The target is a putative Se/S carrier protein-like domain-containing protein from Actinomycetota.

Target sequence: MREPTVPYVVYGFGSTHDALVGERTLLEADVTTVTIPTPKGIGGLCGISLRVPWLEGADADVALLRAGCRWTARIEMLDF

Starting nanobody, numbered sequentially along the chain: EVQLVESGGGLVQAGGSLRLSCVASGITSRRHTLAWYRQPPGNERDWVATIRGDSTKYADSVKGRFTVSRDNAKNTLYLQMNSLEPEDTATYYCWDEKRRIWGQGTLVTVSS

Predicted structure:
């Protein structure tokens, strides 16, 4: 029923444009990235978000910051 | 194309140890996340441990008893399981997060 994954980080963005730039940035940096619907209960974000394995989160942070791609929300999901 | 094959499962007494192996038949990268899961009889698959490069993360239920590692030259992921308990009885699977593929599983039975 649930899609299998590992502990992860979700990056939420204020616009679809920013989310798509983020997706391209992470893929170009060879960060494992899955585009998902924005988790319920988080306001002020566009409808898509980026999921990254938690152990790749530091590389994701660096890649996004270097590209000037600012997330609006960063949420860790460590309990499964 | 990558395939994952687990081995090393078997019957062991409580308190014992086993080392599981997962051999990848294709190329895997140290930058990509690999994991172990387990499925106890009659239950869903539960995450056990994750490794990427030299970094690891463990489920609370196995911390201090299980160690995940990899040998890049052999394209092999390992799970060293110490101080085994009957609750560790399960089919153990390796998982490639980037490729979203499972191995076929290896059964571990821990008897009291």
């Amino acid at each position: 029923m649930r899609e299998p994954t590992v502990p992860y980080v979700v990056y939420g963005f204020g616009s679809t444009h920013d989310a798509l730039v983020g997706e391209r940035t992470l893929l170009e940096a060879d960060v494992t990235t899955v585009t998902i619907p924005t988790p319920k209960g988080i306001g002020g974000l566009c409808g898509i978000s980026l999921r990254v394995p938690w152990l790749e989160g530091a590389d994701a942070d660096v890649a996004l910051l270097r590209a000037g791609c600012r997330w609006t929300a960063r949420i860790e999901m460590l309990d499964f | 194309e990558v395939q994952l094959v687990e081995s090393g499962g078997g019957l062991v007494q409580a308190g014992g140890s086993l080392r599981l192996s997962c051999v990848a038949s294709g190329i895997t990268s140290r930058r990509h996340t690999l994991a172990w899961y387990r499925q106890p009889p009659g239950n869903e698959r539960d995450w056990v441990a994750t490794i990427r490069g030299d970094s690891t993360k463990y489920a609370d239920s196995v911390k201090g008893r299980f160690t995940v590692s990899r040998d890049n030259a052999k394209n092999t992921l390992y799970l060293q399981m110490n101080s085994l308990e009957p609750e560790d009885t399960a089919t153990y699977y390796c998982w490639d997060e980037k490729r979203r593929i499972w191995g076929q599983g290896t059964l571990v039975t821990v008897s009291s």

All structures and outcomes described here are computed predictions, and none is a laboratory measurement.

## Design 1: T33A and R100H

Binder Thr33, in CDR1, lies against target Val6 and Pro53 and hydrogen-bonds to Glu56. Binder Arg100, in CDR3, forms a salt bridge with target Glu3 and a hydrogen bond to the Pro4 backbone. Against the target, the T33A/R100H variant is predicted to perform far worse than its parent, the starting nanobody.

No reliable binding orientation emerges. Alanine lacks the hydroxyl and histidine lacks arginine's reach and dependable charge, so either replacement could be responsible.

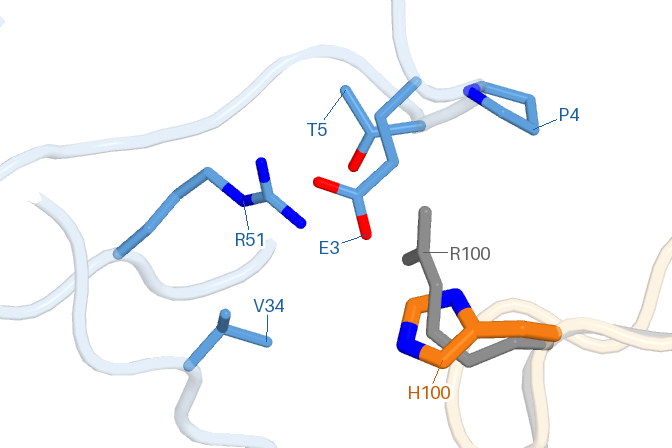
R100H laid onto the parent's pose, with the old side chain gray, the new one orange, and target residues including Glu3, Pro4 and Arg51 blue. Throughout, dashed lines are the polar contacts of just the one model drawn; the text goes by what most predictions agree on, which may be fewer bonds.

## Design 2: S55T

Binder Ser55, in CDR2, touches target Leu55. Where S55T is made, the binder's predicted affinity falls.

Threonine still touches Leu55, but elsewhere binder Glu97 loses its packing against target Thr5. The added methyl group may shift the fit, although the local contacts do not explain the loss.

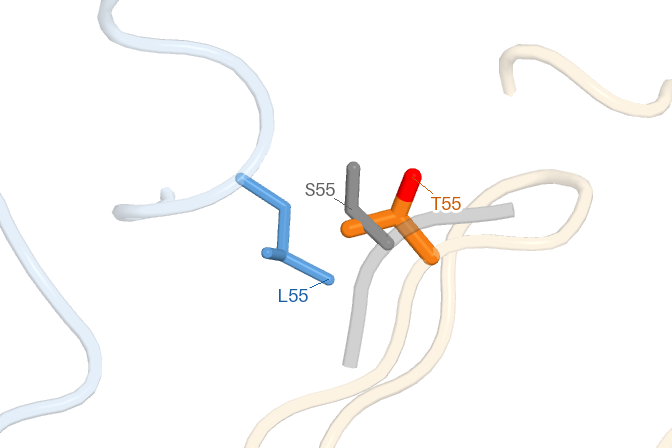
S55T beside target Leu55.

## Design 3: R52K

Binder Arg52, in CDR2, lies along target Leu55 and Glu56, hydrogen-bonds to the Leu55 backbone and forms a salt bridge with Asp59. With R52K on the binder, computed affinity decreases sharply relative to the parent.

The variant cannot be placed on the target with confidence. Since lysine keeps the positive charge, the flat shape and multiple hydrogen-bond donors of arginine's guanidinium group probably matter.

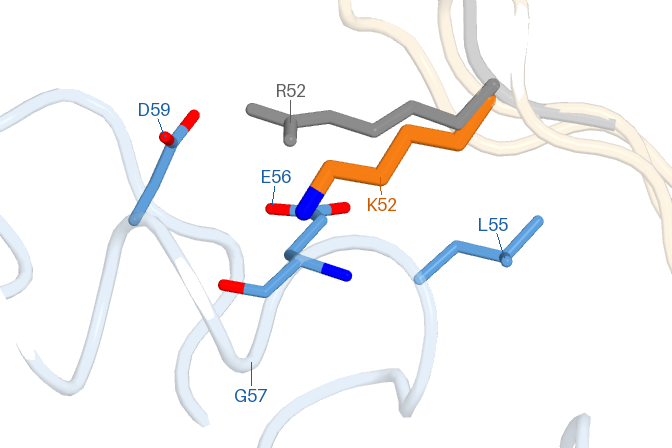
R52K laid onto the parent's pose, near target Leu55, Glu56 and Asp59.

## Design 4: T50V

Binder Thr50, in CDR2, contacts target Val6 and Leu55. Against the target, the T50V variant is predicted to perform worse than the parent.

Valine keeps both contacts, while binder Glu97 gives up its hydrogen bond and packing with target Thr5 and meets Pro53 instead. The threonine hydroxyl may help to position nearby side chains, even though its partners on the target are hydrophobic.

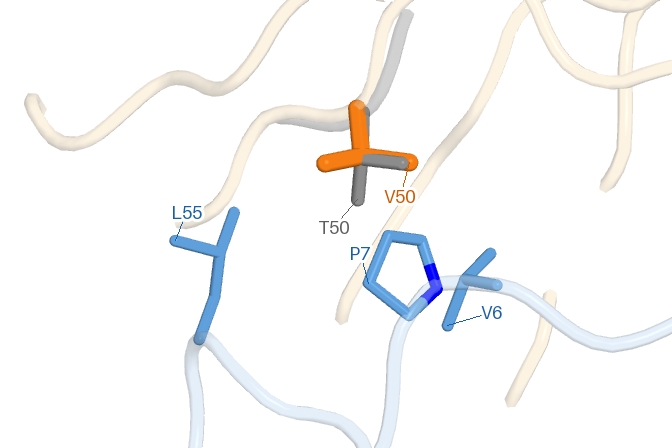
T50V with target Val6, Pro7 and Leu55.

## Design 5: R52L

Leucine replaces binder Arg52, which combines packing on target Leu55 and Glu56 with a salt bridge to Asp59. Where R52L is made, modelled affinity drops steeply.

No convincing complex is found. Leucine might suit target Leu55, but it is shorter than arginine and offers Asp59 no polar partner, which plausibly accounts for the loss.

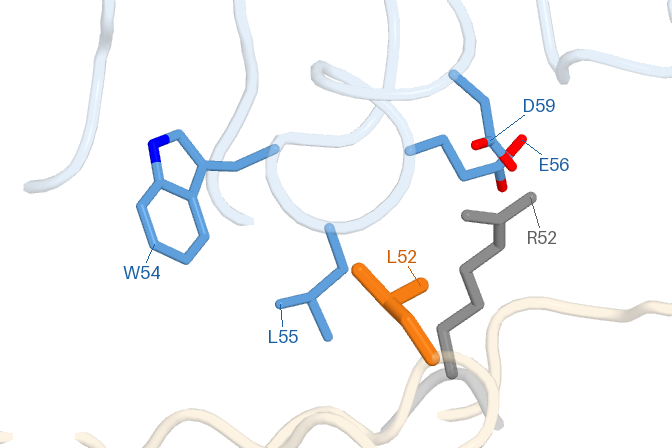
R52L laid onto the parent's pose, with target Trp54, Leu55, Glu56 and Asp59.

## Design 6: E97I and K98S

In CDR3, binder Glu97 hydrogen-bonds to target Thr5 and rests against Thr5 and Val6, while binder Lys98 touches target Thr32. With E97I and K98S on the binder, predicted affinity is greatly decreased relative to the parent.

The binding geometry becomes uncertain. Removing two long, charged side chains may cost contacts or reshape the loop, and their separate effects are unknown.

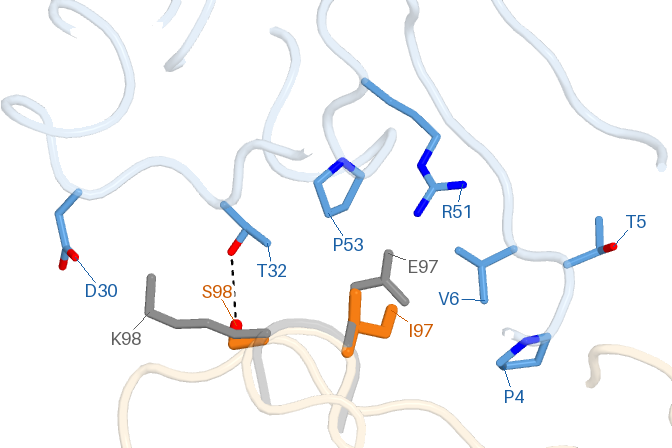
E97I and K98S among target residues including Thr5, Val6, Asp30 and Thr32.

## Design 7: A35T and W95R

Binder Ala35, in CDR1, only grazes target Val6, and binder Trp95, in CDR3, rests on target Pro4. Against the target, the A35T/W95R variant is predicted to perform better than the parent, and it becomes the new parent.

Thr35 now packs against Val6, whereas Arg95 makes only glancing contact with target Glu3 and Pro4. Binder Tyr37 settles against target Pro4 and Thr5, and its hydrogen bond moves from the backbone of Thr5 to that of Val6. Binder Thr33 loses contact with Val6, and binder Glu97 loses its hydrogen bond to Thr5. This stretch of the target appears to find a better seat overall, but neither replacement can be credited alone.

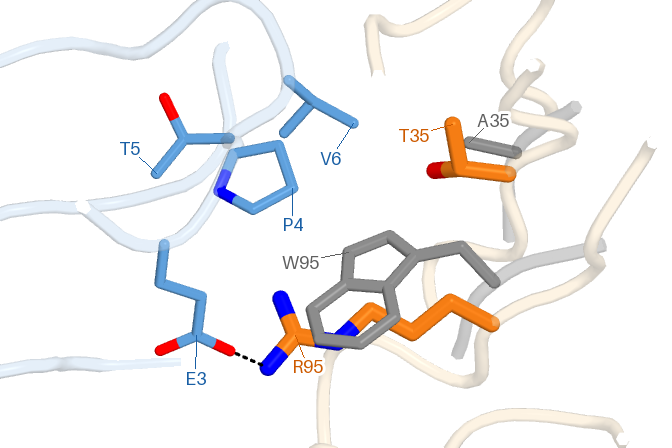
A35T and W95R along target Glu3, Pro4, Thr5 and Val6.

## Design 8: T33N

In the new parent, binder Thr33 touches target Pro53 and hydrogen-bonds to Glu56. Where T33N is made, expected affinity falls sharply.

The variant has no dependable placement on the target. Asparagine can also donate a hydrogen bond, so polarity alone seems insufficient. Threonine's compact branch probably presents a hydroxyl and a packing surface at suitable distances.

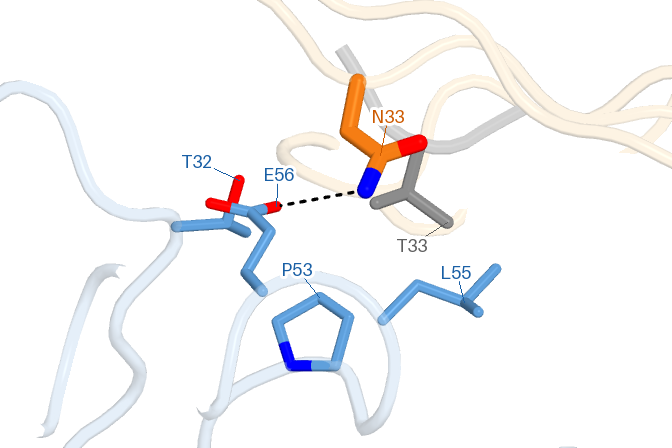
T33N with target Thr32, Pro53, Leu55 and Glu56.

## Design 9: E97F

Binder Glu97 now packs only against target Val6. With E97F on the binder, computed affinity decreases markedly relative to the parent.

No well-defined complex results, which the modest original contact does little to explain. A rigid ring may crowd the site, or the glutamate's charge may help to organize CDR3.

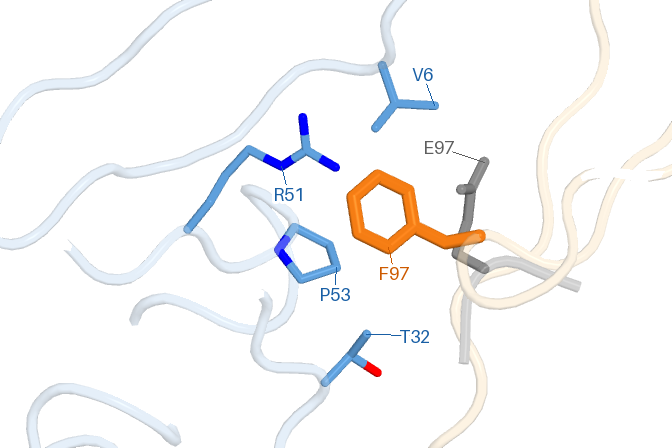
E97F with target Val6, Thr32, Arg51 and Pro53.

## Design 10: T33D and I51V

Binder Thr33 engages target Pro53 and Glu56, while binder Ile51, in CDR2, scarcely reaches target Leu55. Against the target, the T33D/I51V variant is predicted to perform far worse than the parent.

Its orientation is unresolved. Aspartate would put a negative charge beside Glu56 in place of a hydrogen-bond donor, a likely penalty, though a contribution from I51V cannot be excluded.

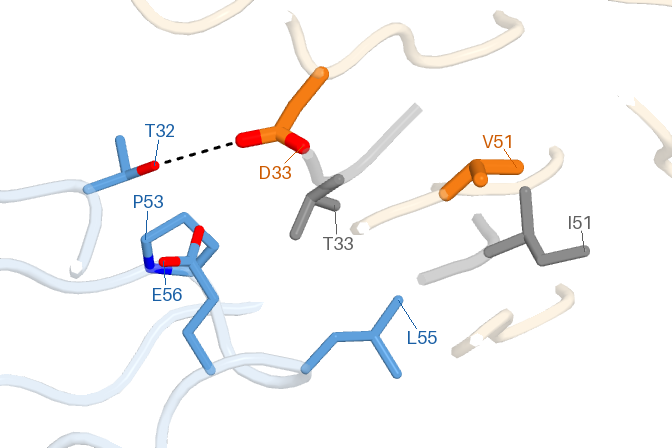
T33D and I51V near target Thr32, Pro53, Leu55 and Glu56.

## Design 11: R52Y

Binder Arg52 still lies along target Leu55 and Glu56 and pairs with Asp59. Where R52Y is made, predicted affinity climbs, and the replacement joins A35T and W95R in the parent.

Tyrosine preserves the packing and exchanges the salt bridge for a hydrogen bond to Asp59. Binder Arg31 and Lys98 both gain hydrogen bonds to the backbone of target Asp30, and Lys98 trades packing on target Thr32 for a hydrogen bond. Tyrosine shares with arginine a flat group bearing a donor at its far end, which lysine and leucine lack. That combination appears to matter more than charge.

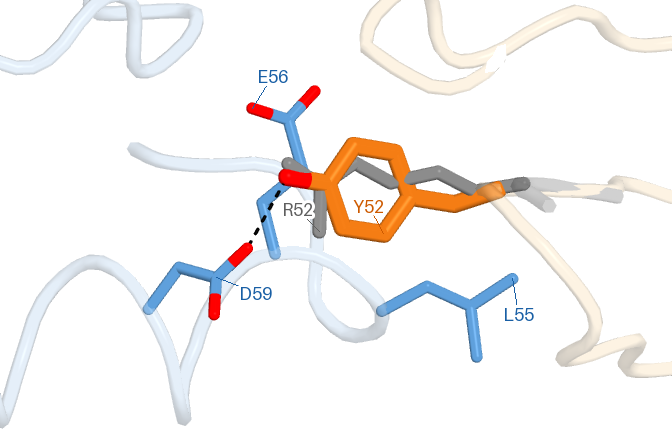
R52Y with target Leu55, Glu56 and Asp59.

## Design 12: T33H and S55Y

Binder Thr33 retains its contacts with target Pro53 and Glu56, and binder Ser55 now only brushes target Leu55. With T33H and S55Y on the binder, modelled affinity is far below that of the parent.

No trustworthy arrangement is obtained. Both replacements put rings in place of small side chains, so crowding at either position is plausible.

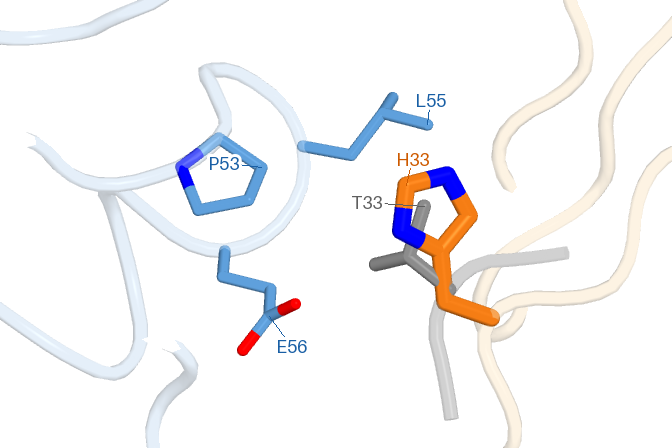
T33H beside target Pro53, Leu55 and Glu56.

## Design 13: K98D

Binder Lys98 forms a salt bridge with target Asp30 and hydrogen-bonds to that residue's backbone and to Thr32. Against the target, the K98D variant is predicted to perform much worse than the parent.

The binder finds no clear docking position. Aspartate is short, cannot donate these hydrogen bonds and would face a like charge, all of which probably contribute.

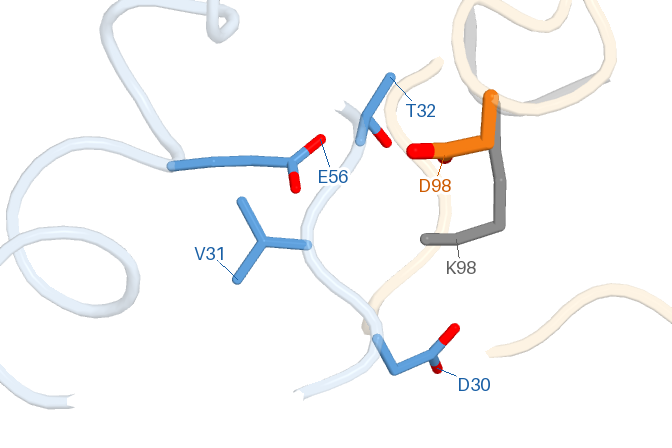
K98D laid onto the parent's pose, near target Asp30, Val31, Thr32 and Glu56.

## Design 14: Y52K

Binder Tyr52 covers target Leu55 and Glu56 and hydrogen-bonds to Asp59. Where Y52K is made, computed affinity plunges.

As in design 3, lysine here leaves the complex poorly defined. The same result in a different parent strengthens the inference that a flexible cation cannot stand in for a planar group.

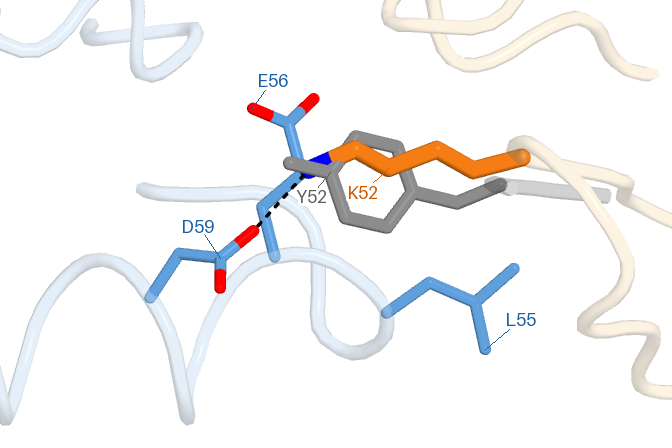
Y52K with target Leu55, Glu56 and Asp59.

## Design 15: K57V

Binder Lys57, in CDR2, stretches across target Pro7 and Trp54. With K57V on the binder, predicted affinity decreases relative to the parent.

Valine touches target Leu55 instead. Lysine's long hydrocarbon stem probably serves as a packing surface, reaching partners that the shorter valine misses.

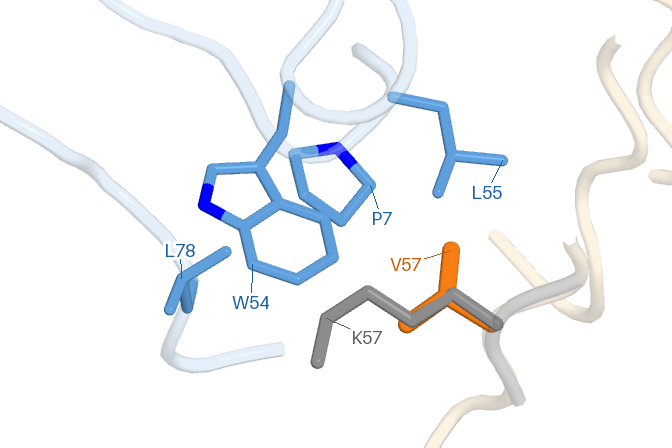
K57V among target Pro7, Trp54, Leu55 and Leu78.

## Design 16: Y52F and K57R

These replacements alter binder Tyr52, whose hydroxyl bonds to target Asp59, and binder Lys57, which contacts target Pro7 and Trp54. Against the target, the Y52F/K57R variant is predicted to perform worse than the parent.

Phe52 keeps the packing on target Leu55 and Glu56 but loses the hydrogen bond. Arg57 retains lysine's contacts and adds target Leu78, while binder Trp102 loses contact with target Pro4. The missing hydroxyl is a reasonable explanation, although the paired change does not isolate it.

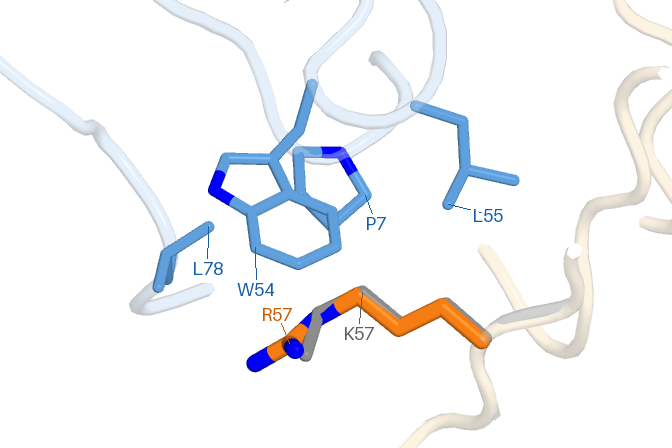
K57R among target Pro7, Trp54, Leu55 and Leu78.

## Design 17: T35M and E97H

Binder Thr35 and Glu97 both lie against target Val6. Where T35M and E97H are made, expected affinity drops far below the parent's.

No credible binding mode remains. A longer side chain and a ring may together crowd Val6, or the loss of glutamate may be enough by itself.

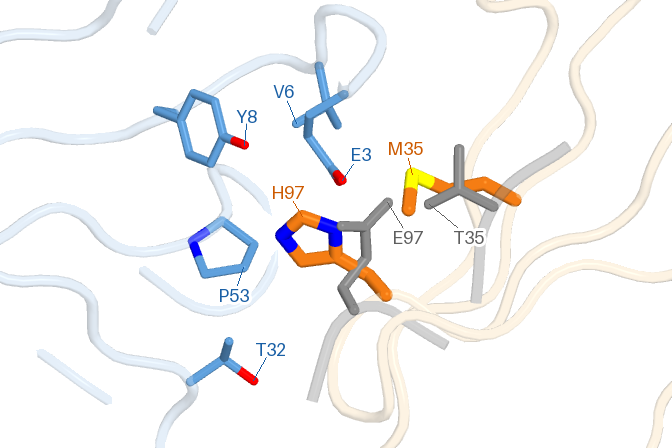
T35M and E97H among target residues including Val6, Tyr8 and Pro53.

## The resulting nanobody

The best design by predicted binding is design 11, which carries A35T, R52Y and W95R. It improves on the starting nanobody, and its interface is modelled with moderate confidence.

Final sequence: EVQLVESGGGLVQAGGSLRLSCVASGITSRRHTLTWYRQPPGNERDWVATIYGDSTKYADSVKGRFTVSRDNAKNTLYLQMNSLEPEDTATYYCRDEKRRIWGQGTLVTVSS

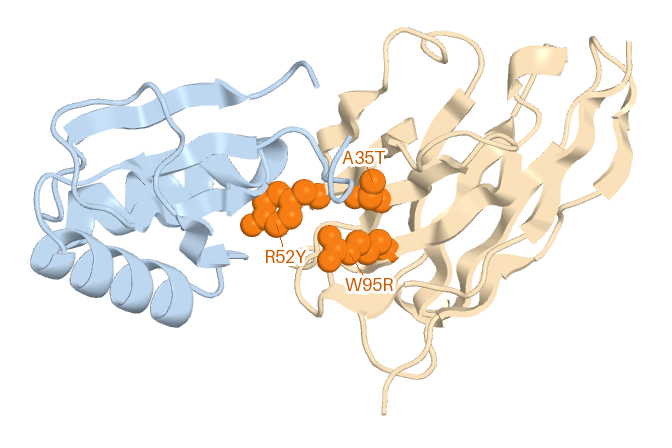
The final complex, with the target pale blue, the binder pale orange and the side chains that differ from the start as orange spheres.

## What the target wants from a binder

The predictions favor close packing along the target's Pro4 to Pro7 loop, supplied by binder Thr35 and Glu97 and by framework residues Tyr37, Arg45, Trp47 and Trp102. The framework positions are untested, and Thr35 and Arg95 are supported only as a pair. Glutamate is best kept at binder position 97, since every design that replaces it fares far worse.

Across target Pro53 to Asp59, the favored side chains combine packing with a well-placed hydrogen-bond donor. Binder position 52 prefers a long, planar residue that reaches Asp59, with tyrosine ahead of arginine and both well ahead of lysine or leucine. Binder position 33 prefers threonine facing target Glu56, although only asparagine is tested there in isolation. Nearby on the binder, Thr50 is preferred to valine, Ser55 to threonine, and the long Lys57 to valine.

Around target Asp30, the predictions favor positively charged donors, provided by binder Arg31 and Lys98. They argue against placing an acidic residue opposite the target's carboxylates, and against assuming that a replacement is safe because it preserves charge or size.